# Mutations in a minibinder against an acetolactate synthase small subunit

The binder covered a surface of the acetolactate synthase small subunit from Eubacteriales formed by a helix, neighbouring strands and their connecting loops.

Target sequence: MKKFTIDLFVNNRFGVLNRITGLYCKRAYNIESIQAGPTEIPGCTKIEIVSTGDDYMRTQVISQLEKLYDVRKVELLSEMDGE

Starting binder, 94 residues: SNINLKAWLPLLVYMMEQAVEEIDTPEENKELEKDAKESMKLAEKMLKKAEKKGDKEDAKFLKKIKDYLDKAANAFGKGDKKEILKTLKEMKKQ

Predicted starting complex, target first:
């Protein structure tokens, strides 16, 4: 199990947060922390999520998030401890 | 709970505040009302899970948040920015 951080770049519509949260809830993926901030791109918010999981979970959550409406891009920032 | 609710709520409020600043048409009000009702339904699903697991702290939190989201949805539907912002301010205190 590894701690990993992803950045999502989303349209500024809070319905996207419903879809993100719903995905994590339905799949029982954990959210250890979640926060947002502005980007230089108008109408775009960056959401940063820290989770713990294995490589399969990390790959799946990234693939699933990329398919959600209003999600422009998903980036893996870091994998955890000792990496 | 699998989701850190104390982190989730500030993010939801932040994004709702951004949406309020962009409200301009009845169509936007109705879409935002729909989104707020979906947030409320999600909170209800999380509440039921918390109750099933005996997580009394999360259940108490989610009951309050669900009620605030219902109020926000109604205010979004009316385009009542003052009531929306008042409700969001109270949600921030949680």
């Amino acid at each position: 199990m590894k701690k990993f951080t992803i950045d999502l770049f989303v349209n500024n519509r809070f319905g996207v947060l419903n879809r993100i949260t719903g995905l994590y809830c339905k799949r029982a993926y954990n959210i250890e922390s979640i926060q947002a901030g502005p980007t230089e791109i108008p109408g775009c918010t960056k959401i940063e999520i820290v989770s713990t999981g294995d490589d399969y979970m990390r790959t799946q959550v990234i693939s699933q998030l990329e398919k959600l409406y209003d999600v422009r891009k998903v980036e893996l920032l870091s994998e955890m401890d000792g990496e | 709970s699998n989701i850190n609710l104390k982190a989730w709520l500030p993010l939801l409020v932040y994004m709702m505040e951004q949406a309020v600043e962009e409200i301009d048409t009845p169509e936007e009000n109705k879409e935002l009302e729909k989104d707020a009702k979906e947030s409320m339904k999600l909170a209800e699903k999380m509440l039921k899970k918390a109750e099933k697991k005996g997580d009394k702290e999360d259940a108490k939190f989610l009951k309050k948040i669900k009620d605030y989201l219902d109020k926000a949805a109604n205010a979004f539907g009316k385009g009542d920015k003052k009531e929306i912002l008042k409700t969001l301010k109270e949600m921030k205190k949680q």

The binder's first two helices lay against the target helix spanning F14 to C25. Its first helix also reached the target's strand residues I34, A36 and I47, while its N-terminal loop paired with the backbone of target I31. All structures were predicted, and every binding outcome was computed from them rather than measured. Each step tested a mutation in the current lead, the best design up to that point.

## The third and fourth binder helices

In step 1, F76H weakened predicted binding to the target. The binder's F76, in helix 3, had rested against target F14, whereas histidine kept no stable contact. The smaller, more polar ring was probably a poorer partner for phenylalanine, and the starting design remained the lead.

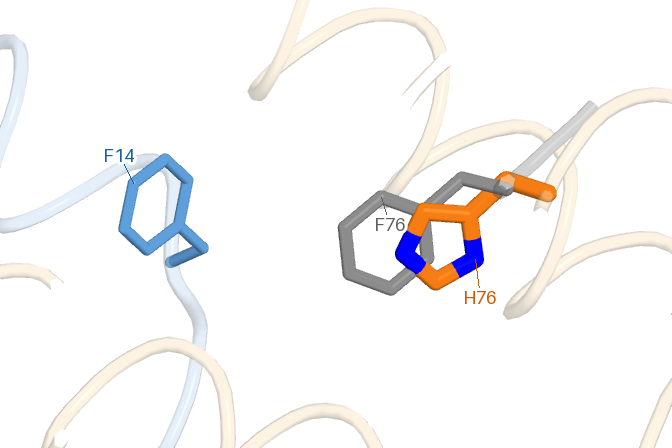
F76H beside target F14, with the old side chain in gray, the new one in orange and target residues in blue. Here and below, any dashes link polar atoms that lie close in one sampled model; a bond that most other predictions lack is treated as absent in the text.

In step 2, the binder with K86A was predicted to outbind the current lead by a wide margin, and it became the new lead. Neither residue at this helix 4 position made lasting contact with the target. Elsewhere, binder L12 gained packing against target F14, while binder Y14 and L32 lost theirs against target A36 and F14, respectively. These shifts did not explain the gain, although alanine's preference for helices may have steadied the fold.

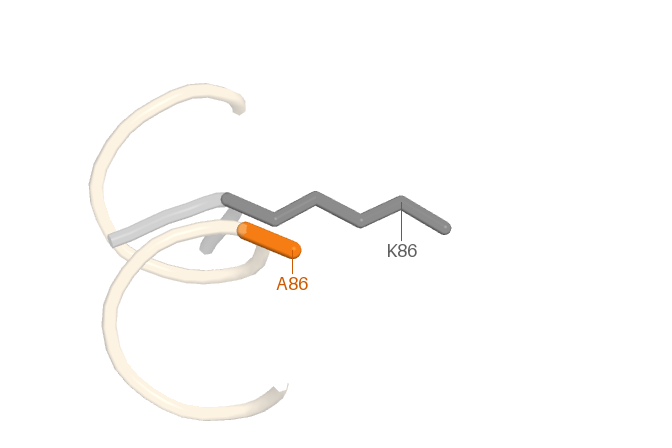
K86A, with no target residue near enough to be drawn.

## The target helix and the adjoining loop

Step 3 introduced L42M, which likely made a far poorer binder than the current lead. The leucine in helix 2 had packed against target T21, but methionine only grazed target N18, T21, G22 and C25. Despite some new packing elsewhere, binder N4 lost its hydrogen bonds to target I31 and E32, and binder W8 lost its bond to target T21. The flexible methionine may have seated the helix less firmly than branched leucine.

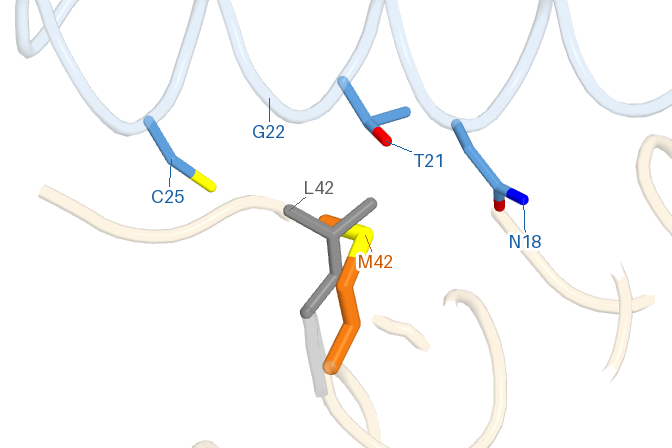
L42M with target N18, T21, G22 and C25.

For step 4, modelling suggested that I3F severely hindered recognition of the target. Isoleucine in the binder's N-terminal loop had contacted target C25 and I31; phenylalanine kept I31 but exchanged C25 for T21. The backbone hydrogen bond from binder N4 to target I31 disappeared, suggesting that the bulky ring displaced the loop.

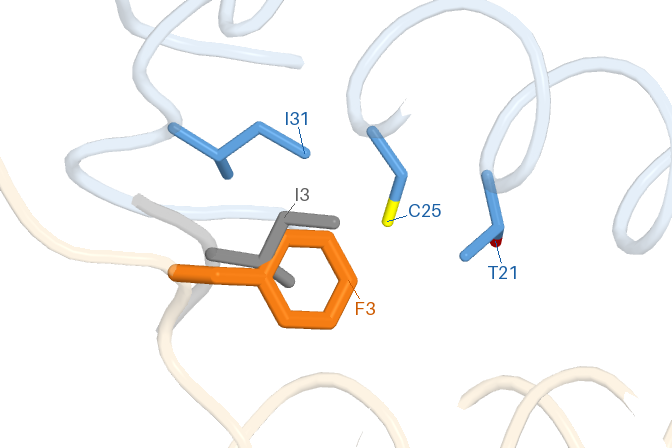
I3F with target T21, C25 and I31.

In step 5, predicted affinity for the L12V variant fell sharply. Valine in helix 1 touched the same target residues as leucine, F14 and L17, so local contacts offered little explanation. Packing shifted elsewhere, with binder A19 and A36 leaving target F14 and binder S39 reaching it. The shorter, β-branched side chain may have suited the helix less well.

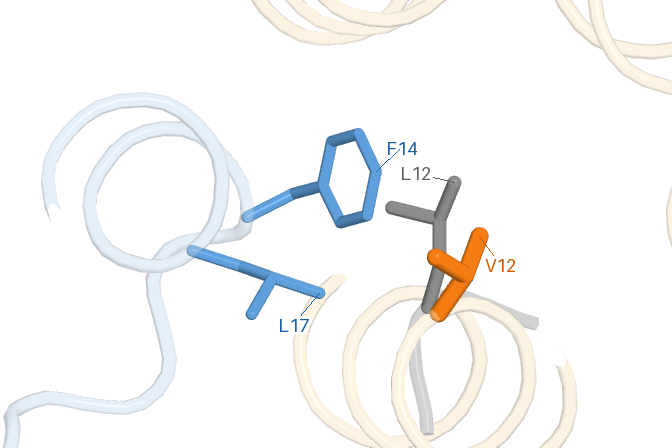
L12V with target F14 and L17.

In step 6, M16P greatly weakened predicted binding. Methionine had lain against target F14, and the variant could not be placed on the target with confidence. Proline lacks the backbone NH needed for helical hydrogen bonding, so it probably distorted helix 1.

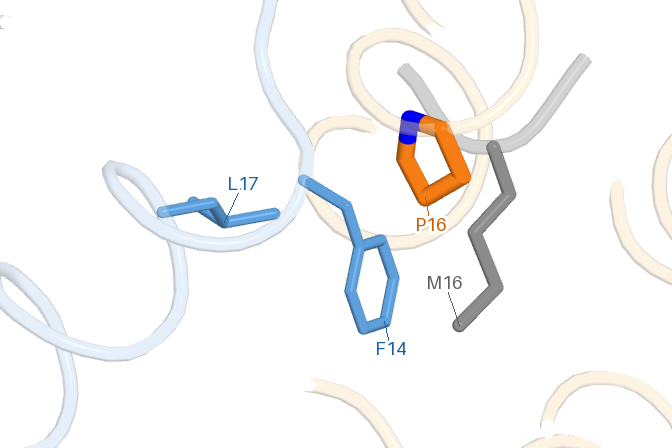
M16P with target F14 and L17.

In step 7, the binder with I3M was predicted to underperform the current lead by a large margin. Methionine lost isoleucine's contact with target C25 and only brushed I31, and binder N2 and N4 both lost their backbone bonds to that residue. Together with I3F, this suggested that the loop depended on isoleucine's compact, branched shape and not simply on hydrophobicity.

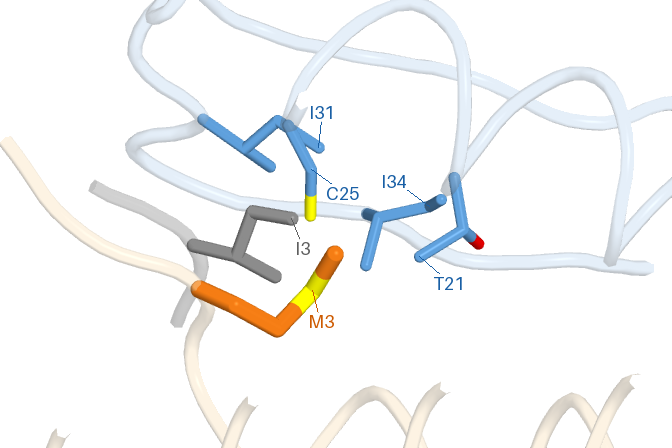
I3M with target T21, C25, I31 and I34.

Step 8 tested M46R, likely a much poorer binder than the current lead. The methionine in helix 2 had only skimmed target C25, and arginine made no persistent contact. A distant salt bridge formed between binder E22 and target R13, but binder I3 left target C25, and binder N2 and N4 lost their backbone bonds to target I31. A charged side chain here may have unsettled the N-terminal loop.

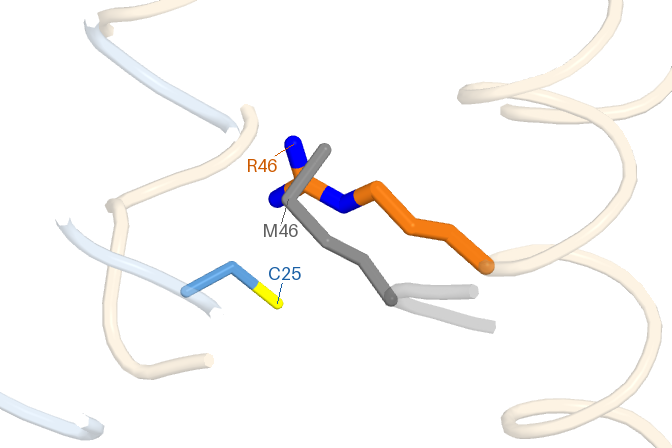
M46R beside target C25.

For step 9, modelling suggested that K49V had little effect on recognition, and the lead was retained. The lysine in helix 2 had packed against target C25 and hydrogen-bonded to its backbone, while valine did neither. Binder M46 gained contact with that cysteine as binder I3 lost it. The lysine's interactions thus appeared dispensable.

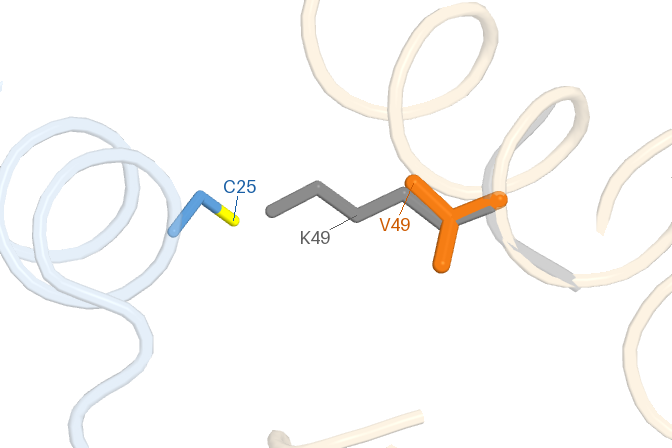
K49V beside target C25.

## The target strands and the helix beside them

In step 10, predicted affinity for the Y14W variant rose, and it replaced the current lead. The binder's tyrosine in helix 1 had no consistent target contact in that lead, whereas tryptophan packed against target A36 and T45. The larger ring probably covered these small strand residues more fully, outweighing contacts lost between binder L11 and target I47 and between binder Q18 and target N12.

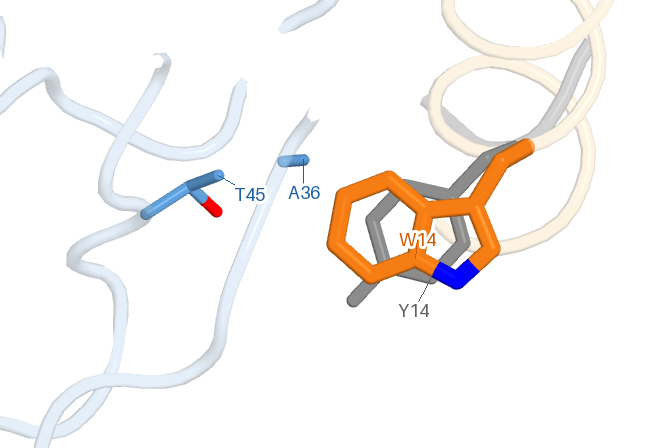
Y14W with target A36 and T45.

In step 11, M15F weakened predicted binding relative to the lead, which now carried K86A+Y14W. The methionine in helix 1 had contacted target F14 and L17. Phenylalanine kept L17 and reached target R13, V16 and I47, but lost F14, as did binder A19. The rigid ring touched more residues yet may have disturbed the fit around target F14.

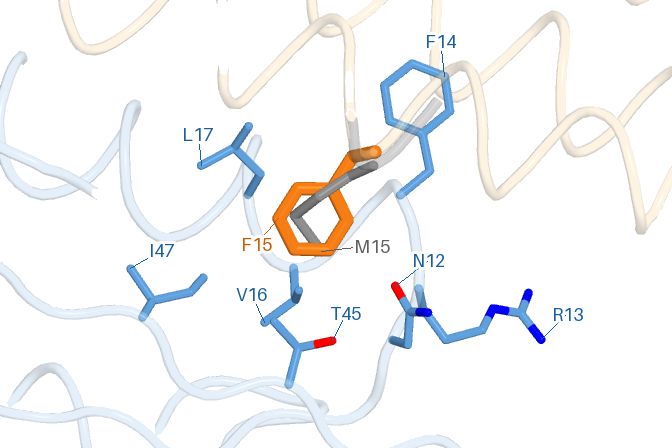
M15F with target N12, R13, F14, V16, L17, T45 and I47.

In step 12, the binder with W8L was predicted to underperform the current lead. The tryptophan in helix 1 had both packed against target T21 and hydrogen-bonded to it. Leucine packed against target L17, T21 and I34 but had no side-chain donor, and the added nonpolar contact apparently did not replace the indole's bond and broad surface.

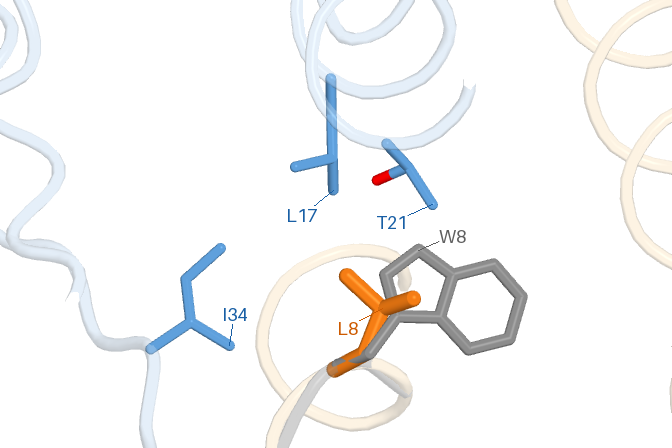
W8L with target L17, T21 and I34.

## The edges of the interface

Step 13 introduced N4S, likely a poorer binder than the current lead. Serine preserved the loop's backbone pairing with target I31 but lost asparagine's hydrogen bond to the backbone of target E32. Its side chain was probably too short to reach.

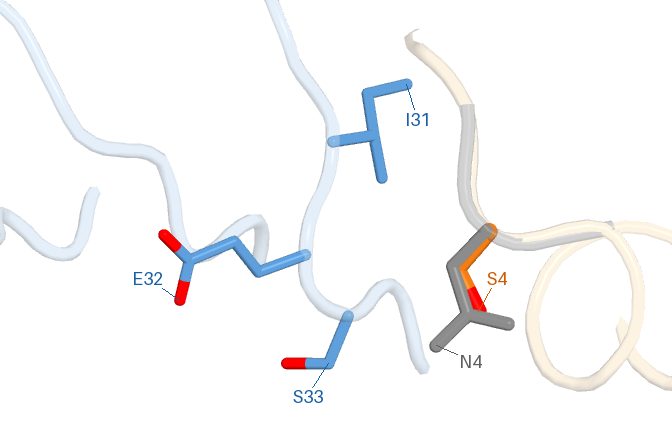
N4S with target I31, E32 and S33.

For step 14, modelling suggested that L32E strongly hindered recognition. The leucine in helix 2 had made only marginal contact with target F14. Glutamate formed a salt bridge with target R13 and a hydrogen bond to the F14 backbone, and binder W14 extended its contacts. However, the bonds from binder N4 to target I31 and from binder W8 to target T21 were lost, as was the packing of binder A19 on target F14. The new polar pairing may have pulled the binder out of register.

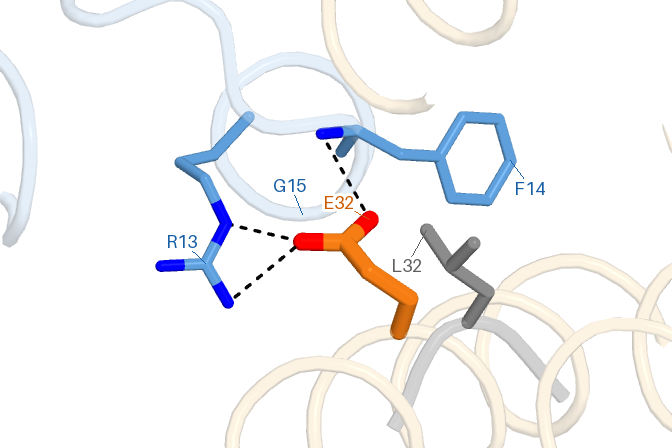
L32E with target R13, F14 and G15.

In step 15, predicted affinity for the K49R variant stayed about the same, and the lead was kept. Arginine reproduced lysine's packing and hydrogen bond at target C25. Since valine had also been tolerated, this position seemed permissive.

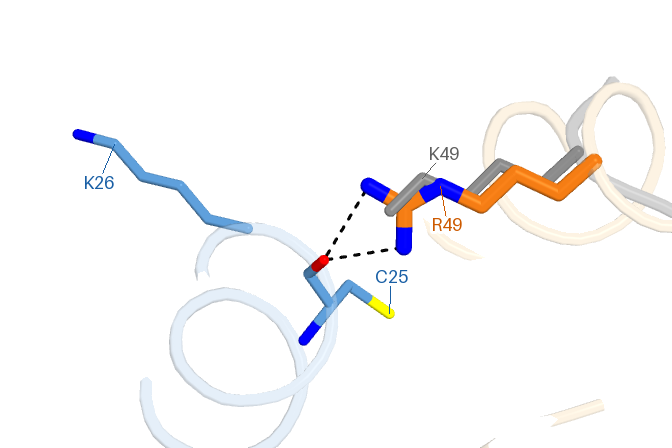
K49R with target C25 and K26.

In step 16, Q18N left predicted binding essentially unchanged and was not adopted. Both amide side chains at this helix 1 position only grazed target N12, so shortening the residue probably cost little.

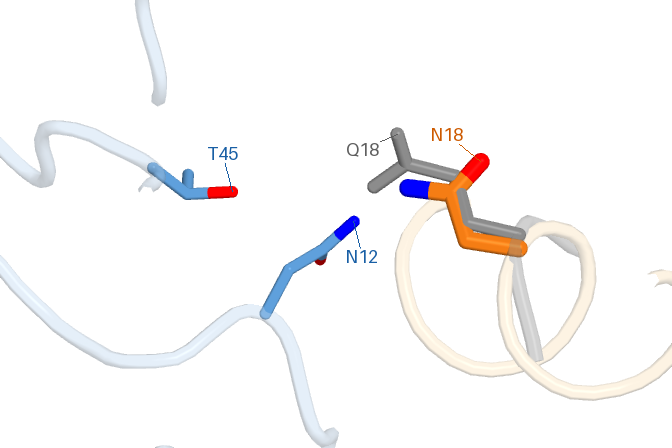
Q18N with target N12 and T45.

## The complete interface

The best design carried K86A+Y14W. It was predicted to bind far better than the starting design, with a confidently modelled interface.

Final binder: SNINLKAWLPLLVWMMEQAVEEIDTPEENKELEKDAKESMKLAEKMLKKAEKKGDKEDAKFLKKIKDYLDKAANAFGKGDKKEILATLKEMKKQ

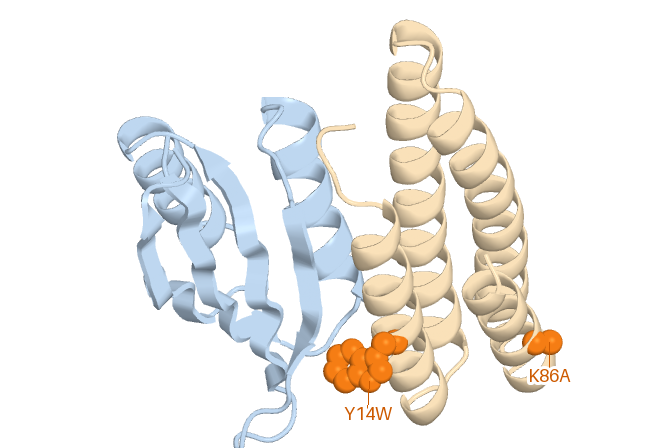
The final complex, with the target in pale blue, the binder in pale orange and the side chains differing from the start as orange spheres.

The predictions favored a hydrophobic enclosure for target F14 and L17, supplied by binder L11, L12, M15, M16, A19, A36 and F76, with binder D35 and S39 hydrogen-bonding to target N18. Target T21 was best served by tryptophan at binder position 8, offering both a donor and a broad ring, and by leucine at 42. Tryptophan at binder position 14 suited target A36 and T45. In the N-terminal loop, the predictions favored branched isoleucine at 3 and asparagine at 4, along with backbone pairing to target I31; every variant seen to lose the N4 backbone bond fared much worse. Away from the interface, alanine was preferred to lysine at 86, while binder positions 18 and 49 tolerated the replacements tried.

The predictions disfavored proline or valine in place of the helix 1 residues M16 and L12, respectively, phenylalanine at binder position 15, histidine at 76, and charged residues in place of L32 or M46. Additional contacts, including salt bridges to target R13, brought no predicted benefit when the established packing and loop pairing were disturbed.